The target was a sugar dehydrogenase from Cyanophyceae.

Target sequence: MYQEFQQRQALIIGGSSGIGQTVAETLLNYGASVTVVARNSEKLQAVLSHLEQFGKVQGWQADISNRQETSRFVERIANELPSVHYLVNSAGVFLPKTFLDHSEADYDLYLNINHGTFFATQQVVRNMAQRGQGGAIVNIGSMWAHQAVLATPSSAYSMAKAGLHSLTQHLALELSSQEELNIKRSRE

Starting minibinder sequence: SSSRKYFELSFAYFDDDDHEEPLFISFSIDPDDPKEVEKLVKIIIALLSKEFSDDDIEAVVEELR

Predicted complex (target, then binder):
């Protein structure tokens, strides 16, 4: 049983998805408080009605592929989640197309989700640094809409997915060794 | 079933324990199979908790293959 989750806060972006919802339920069962973020208000409310029986949960409606909604969401993280300890990035979309068939709108959709993920993560990291108690981030990089028996062309999707994982790699390096964040290991 | 989907996980920690580098853990699951989703969530929870070893993660990943 994971006792470290007791009385800690988690933010789950994309928490109305099957994986994100299951992570939320499991963390609630271990005594964490959870904020679930989803773009669809009706699906979010149904998920919250289910999750409330497991623990302290709240829901925020935000579409992080929308720049104005992202800005408001980031501000809300700053003001309302100062104690956040866990971030789960689970938001995504998969619209397979050949390389030659990608439109600018297709490309921008993937990058706008990455934009929203980047700045939400940035604010969470700011909150973690100000709190000085560390934290953890998990990025769930992809889910296919197609059956596993088909290799699907997805160049823009794959480029955006690689960007998300590259961000995680750089965060692991920067945050473990950056003096400005005052997350230095005590020399005991 | 032929409904399996492919995904990757990565993670980062902000305390200074051994400077763990994120790993890309690639495997496929059937997202409509609750048991496979449960196994994936166990990996995610272990990563969040830092109560794991590389051998523990490898064992769960192998079980999902």

All structures were computer models, and all effects on binding were predicted from them rather than measured.

## Candidate 1

Swapping in E8N+A12L+L48F gave a stronger predicted binder than the starting sequence. On the binder's first strand, N8 kept the backbone hydrogen bond to target G141, while its contact shifted from H165 to M143. Binder L12 retained the alanine's backbone bond to target I137 and its contacts with L171 and A172, and also pressed against I137. In the binder's helix, F48 added target A136 to the leucine's partners F5, L27, Y86, V88 and V138.

The larger nonpolar side chains may have filled these hydrophobic surfaces more completely, although no change was tested alone. This candidate became the parent sequence.

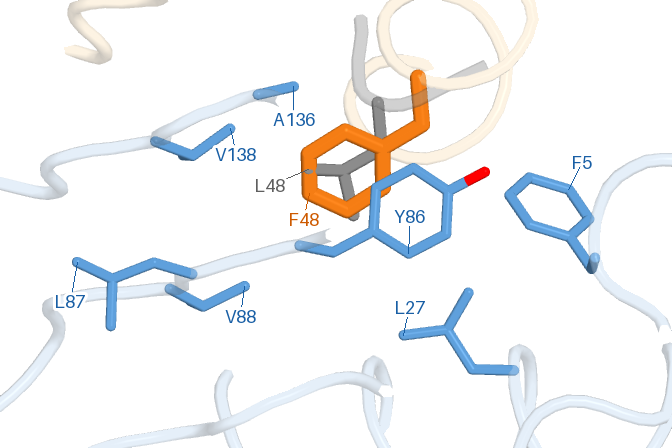
L48F among target F5, L27, Y86, V88, A136 and V138, with the old side chain in gray, the new one in orange and target residues in blue. Here and below, any dashes link polar atoms that lie close in one sampled model; a bond that most other predictions lack is treated as absent in the text.

## Candidate 2

For the F14L variant, binding was expected to be stronger than that of the parent sequence. At this end of the binder's first strand, phenylalanine had touched target M128, G134, G135 and L181. Leucine preserved the backbone hydrogen bond to G135 but rested against I137 and L175. The smaller, branched side chain probably fitted between these aliphatic target residues more easily than a rigid ring. F14L was carried forward.

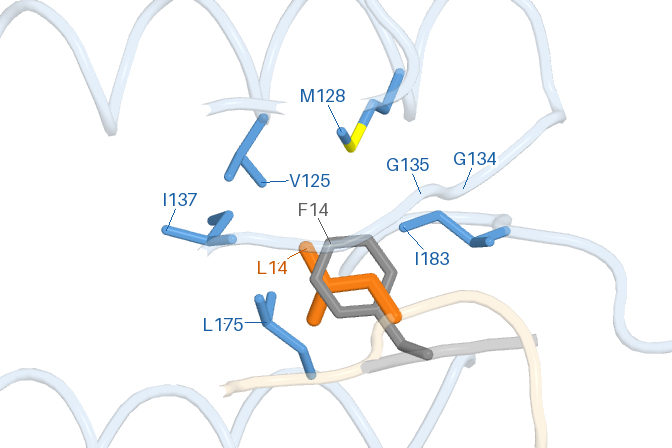
F14L with target V125, M128, G134, G135, I137 and L175.

## Candidate 3

The S10D+A46F variant, built from the parent sequence, was predicted to be the stronger binder of the two. In the first strand, binder D10 maintained backbone pairing with target N139 but lacked the serine's additional hydrogen bond to it. In the helix, binder F46 only grazed target Y2, as the alanine had. Contacts from binder P22 to target T168 and from binder V41 to target T26 disappeared. These contacts did not explain the gain. Both changes entered the parent sequence.

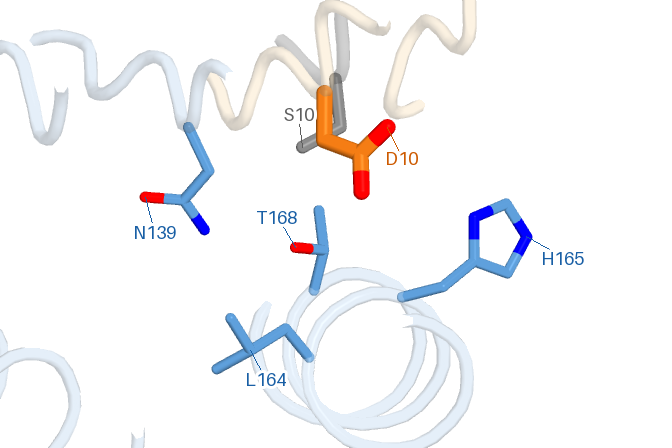
S10D beside target N139, L164, H165 and T168.

## Candidate 4

Incorporating R4K+Y6L+N8H+D15S left predicted affinity about the same. In the binder's loops, K4 lost a backbone hydrogen bond to target A145, and S15 gave up the aspartate's hydrogen bonds to target H85 and G135. On the first strand, L6 no longer lay against target M143 and A145, and H8 lacked the asparagine's hydrogen bond to target K161.

Both strand residues nevertheless kept their backbone bonds to the target, which may have mattered more than the interactions lost. The parent sequence was retained.

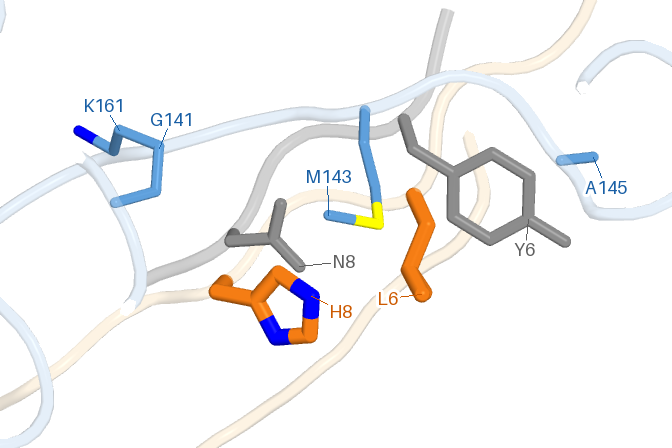
Y6L+N8H alongside target G141, M143, A145 and K161.

## Candidate 5

With F7T+N8Y+V37H+V41M swapped in, the binder ended up far weaker in the prediction. Binder F7 had reached from the first strand to target I19 and S142, whereas the short threonine made only marginal contacts. Binder Y8 kept its backbone bond but exchanged target K161 for M143. In the helix, H37 scarcely met target I19 and T22, against which valine had nestled, and M41 touched target T22 and T26 instead of T22 and V23.

Loss of nonpolar cover over target I19 from both strand and helix was a plausible cause, though the four changes were not separated. None was kept.

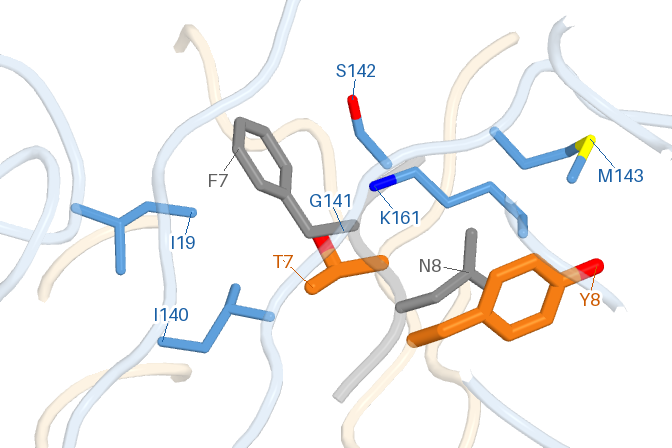
F7T+N8Y near target I19, G141, S142, M143 and K161.

## Candidate 6

For Y6L+F7Y+F24H, expected binding was on par with that of the parent sequence. Binder L6 held its backbone bond to target M143 without the tyrosine's other contacts, and binder Y7 met target I19 and S142 just as phenylalanine had, suggesting that either ring could serve. On the binder's second strand, H24 stayed against target H165 but lost T168 and Q169. New contacts elsewhere, including binder L14 with target V125, may have compensated. The changes were not adopted.

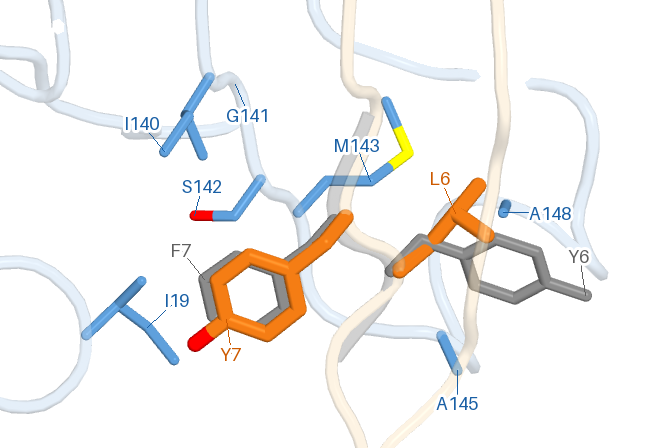
Y6L+F7Y with target I19, S142, M143 and A145.

## Candidate 7

Derived from the parent sequence, D10A+E20R+I45Y was computed to be much the weaker binder. In the binder's helix, I45 had sat among target Y2, F5, T26, L27 and Y30, and tyrosine kept only the aromatic partners. Binder A10 preserved its strand pairing and touched target T168, while loop residue R20 had no lasting contact. Binder K5, F7 and V37 lost contact with target W144, S142 and I19, respectively.

A long ring with a polar tip may have fitted poorly where isoleucine had reached T26 and L27, although removal of binder D10 could also have contributed. The candidate was discarded.

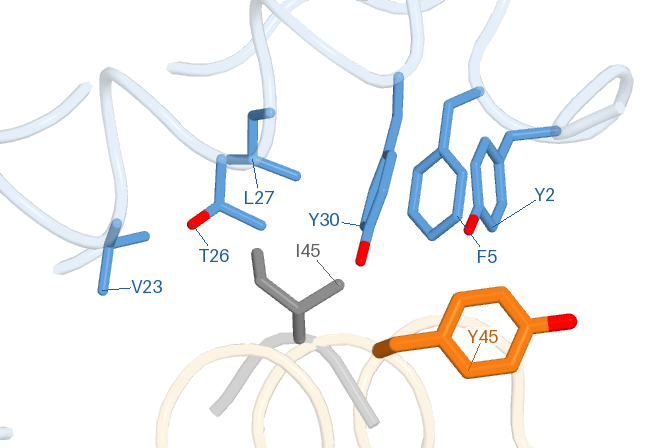
I45Y among target Y2, F5, V23, T26, L27 and Y30.

## Candidate 8

Incorporating F7E reduced predicted affinity. The phenylalanine's contacts with target I19 and S142 gave way to glancing approaches to G141, S142 and M143. A new salt bridge between binder D17 and target R185 did not make up the difference. This single change showed that binder position 7 was sensitive, probably because a charged carboxylate was a poor substitute for a ring beside the target's nonpolar I19. The parent sequence kept F7.

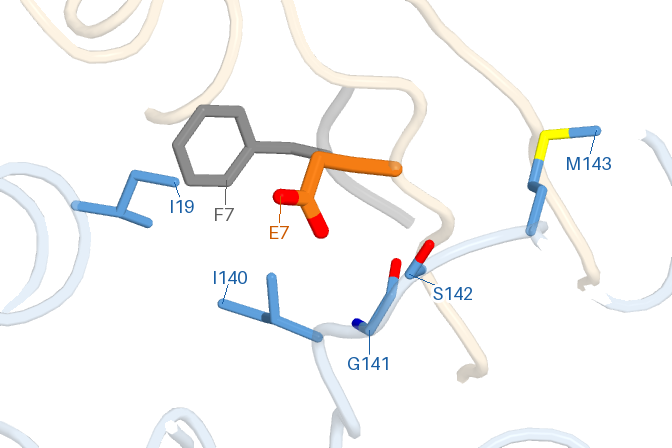
F7E near target I19, I140, G141, S142 and M143.

## Candidate 9

Swapping in D10Y+D15N+I45F produced a far weaker modelled binder. Binder Y10 kept its backbone bond and spread across target N139, L164, H165 and T168. Loop residue N15 left target H85, G134 and G135 and instead formed hydrogen bonds to the backbone of L175, S176 and Q178. In the helix, F45 retained the isoleucine's partners except target L27.

The added contacts thus did not translate into better predicted binding. As in candidate 7, a ring at binder position 45 failed to reach target L27, but both candidates also replaced binder D10, so the cause remained ambiguous. The parent sequence stood.

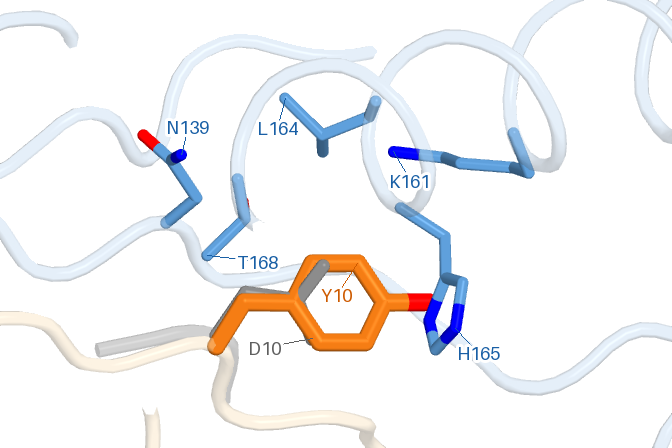
D10Y beside target N139, K161, L164, H165 and T168.

## Candidate 10

For R4K+Y13F+E21L+F24H, binding was expected to roughly match that of the parent sequence. Binder K4 again lost the backbone bond to target A145, and H24 again kept only target H165. On the first strand, F13 contacted target A136 as tyrosine had, suggesting that the hydroxyl was dispensable. Binder loop position 21 had no persistent partner as either glutamate or leucine. None of the changes was carried forward.

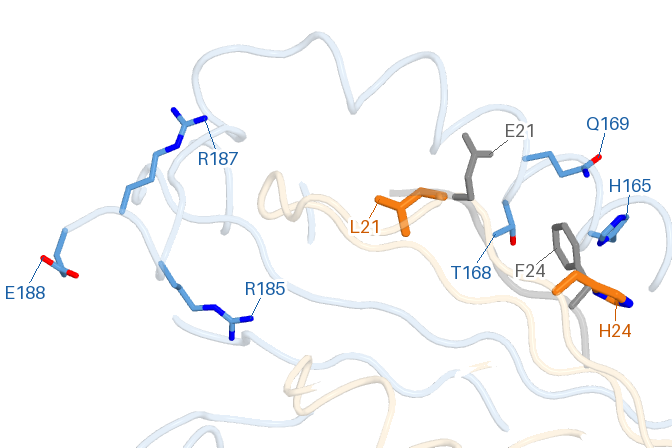
E21L+F24H with target H165, T168, Q169, R185, R187 and E188.

## Candidate 11

The S2T+E20R variant, made from the parent sequence, was predicted to be neither stronger nor weaker. Binder loop position 2 stayed clear of the target before and after. E20R removed a negative charge near target E188, but the arginine found no stable partner, and any repulsion in this loop had presumably been mild. The result also made E20R an unlikely cause of the decline in candidate 7. The parent sequence was unchanged.

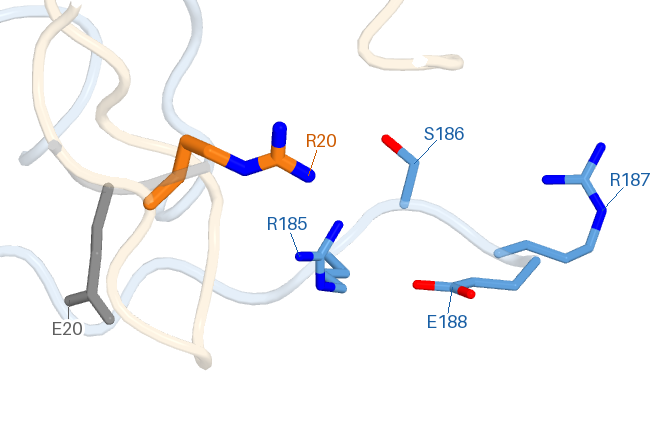
E20R near target R185, S186, R187 and E188.

## Candidate 12

Introducing D15S+F24L+I44L sharply reduced computed affinity. Binder S15 lost the loop's hydrogen bonds to target H85 and G135 and merely brushed I183. On the second strand, L24 touched target H165 but no longer T168 or Q169. In the helix, L44 remained, like isoleucine, in only faint contact with target I19, V23, V138 and I140.

The contacts did not account for so large a drop, since D15S had been tolerated in candidate 4 and similar losses at binder position 24 in candidates 6 and 10. Leucine's shape at 24 or 44, or the combined losses, may have been responsible. The candidate was set aside.

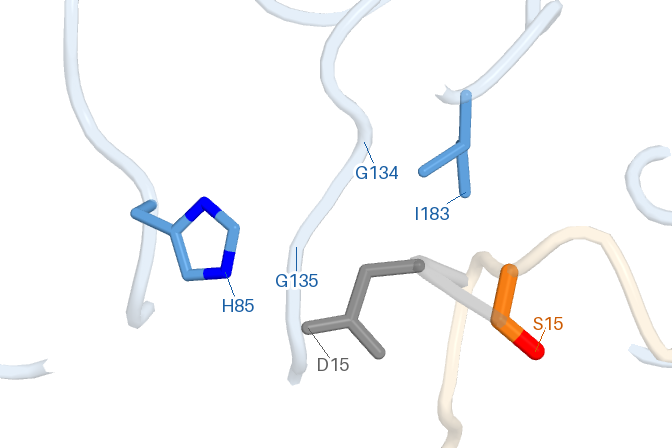
D15S with target H85, G134, G135 and I183.

## Candidate 13

With D18G+E20A swapped in, the design was predicted to bind much like the parent sequence. In this binder loop, G18 came just within reach of target L175 and L181, where aspartate had lacked a steady partner. A20 removed the charge near target E188 and settled against target L175, forming a backbone hydrogen bond. Meanwhile, binder L14 lost target L175, and binder D15 lost its hydrogen bond to target H85. The loop appeared to trade interactions of similar value, and neither change was kept.

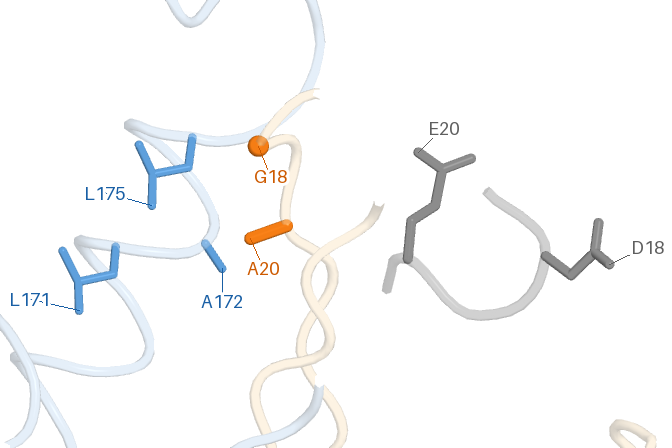
D18G+E20A near target L171, A172 and L175, with the old binder superimposed on the new pose.

## Candidate 14

For Y6L+F7Y+D17E+S53K, expected binding was stronger than that of the parent sequence. Binder Y7 preserved the ring's contacts with target I19 and S142, while L6 lost the backbone bond to target M143 and only skimmed the surface. In the loops, E17 lost the aspartate's marginal contacts with target K184, S186 and E188, and position 53 remained unengaged. Elsewhere, binder L14 gained target V125, and binder I44 gained target V23.

Those gains had also accompanied Y6L+F7Y in candidate 6, without benefit. The difference may have lain in keeping binder F24 or in the loop changes, but the contacts did not settle this. All four changes joined the parent sequence.

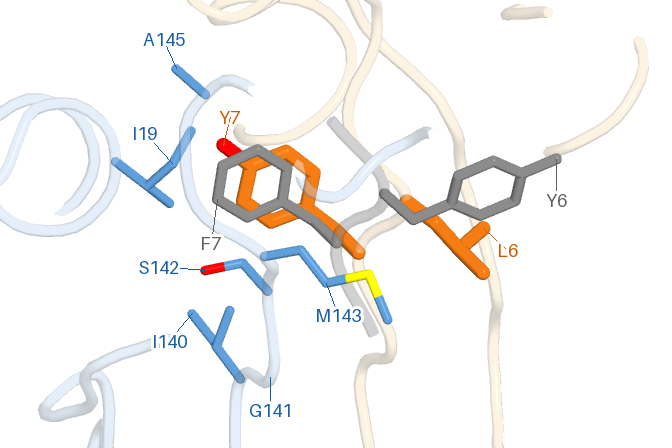
Y6L+F7Y beside target I19, I140, G141, S142, M143 and A145.

## Candidate 15

The N8H+D15S+S49A+E51G variant was built from the updated parent sequence and was predicted to be the weaker binder. Binder H8 kept the backbone bond to target G141, S15 lost contacts that were already tenuous, and A49 touched target Y2 and F5 as serine had. Just past the helix, G51 removed a like charge near target E4 but also the contact with target Y2, which binder K50 picked up. Binder F24 lost target T168 and Q169.

Glycine may have loosened the end of the helix, but no single change could be blamed. The parent sequence was retained.

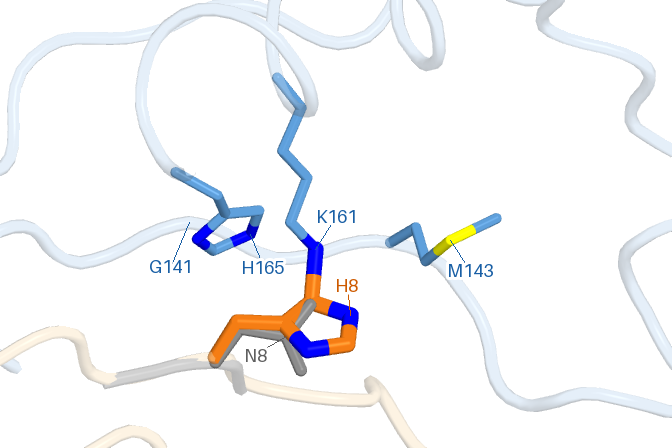
N8H with target G141, M143, K161 and H165.

## Final design and target preferences

Candidate 14 was the best design overall and was predicted to bind far better than the starting sequence. It carried Y6L+F7Y+E8N+S10D+A12L+F14L+D17E+A46F+L48F+S53K.

Final sequence: SSSRKLYNLDFLYLDDEDHEEPLFISFSIDPDDPKEVEKLVKIIIFLFSKEFKDDDIEAVVEELR

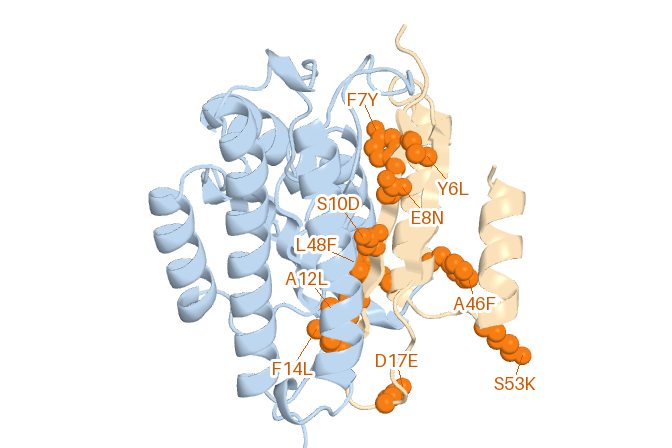
The final complex, with the target in pale blue, the binder in pale orange and side chains that differ from the start as orange spheres.

The predictions favored a binder whose first strand paired with the target through backbone hydrogen bonds, from binder positions 8, 10, 12 and 14 to target G141, N139, I137 and G135. Along this strand, single changes supported an aromatic ring at 7, beside target I19, and leucine over phenylalanine at 14. Binder N8, D10 and L12 were favored only as parts of combined changes. On the second strand, F24 covered target H165, T168 and Q169, although histidine was tolerated.

On the binder's helix, the predictions favored a nonpolar face: aliphatic V37, L40, V41 and I44 along target I19, T22 and V23, isoleucine at 45 reaching target L27, and phenylalanine at 48 between target F5 and the target's strands. Binder loop positions 2, 4, 18, 20 and 21 accepted the substitutions tried with little predicted effect.

The clearest thing to avoid was glutamate at binder position 7. The predictions also strongly disfavored combinations that put polar residues at 7 and 37, replaced D10 while placing a ring at 45, or joined D15S with leucines at 24 and 44.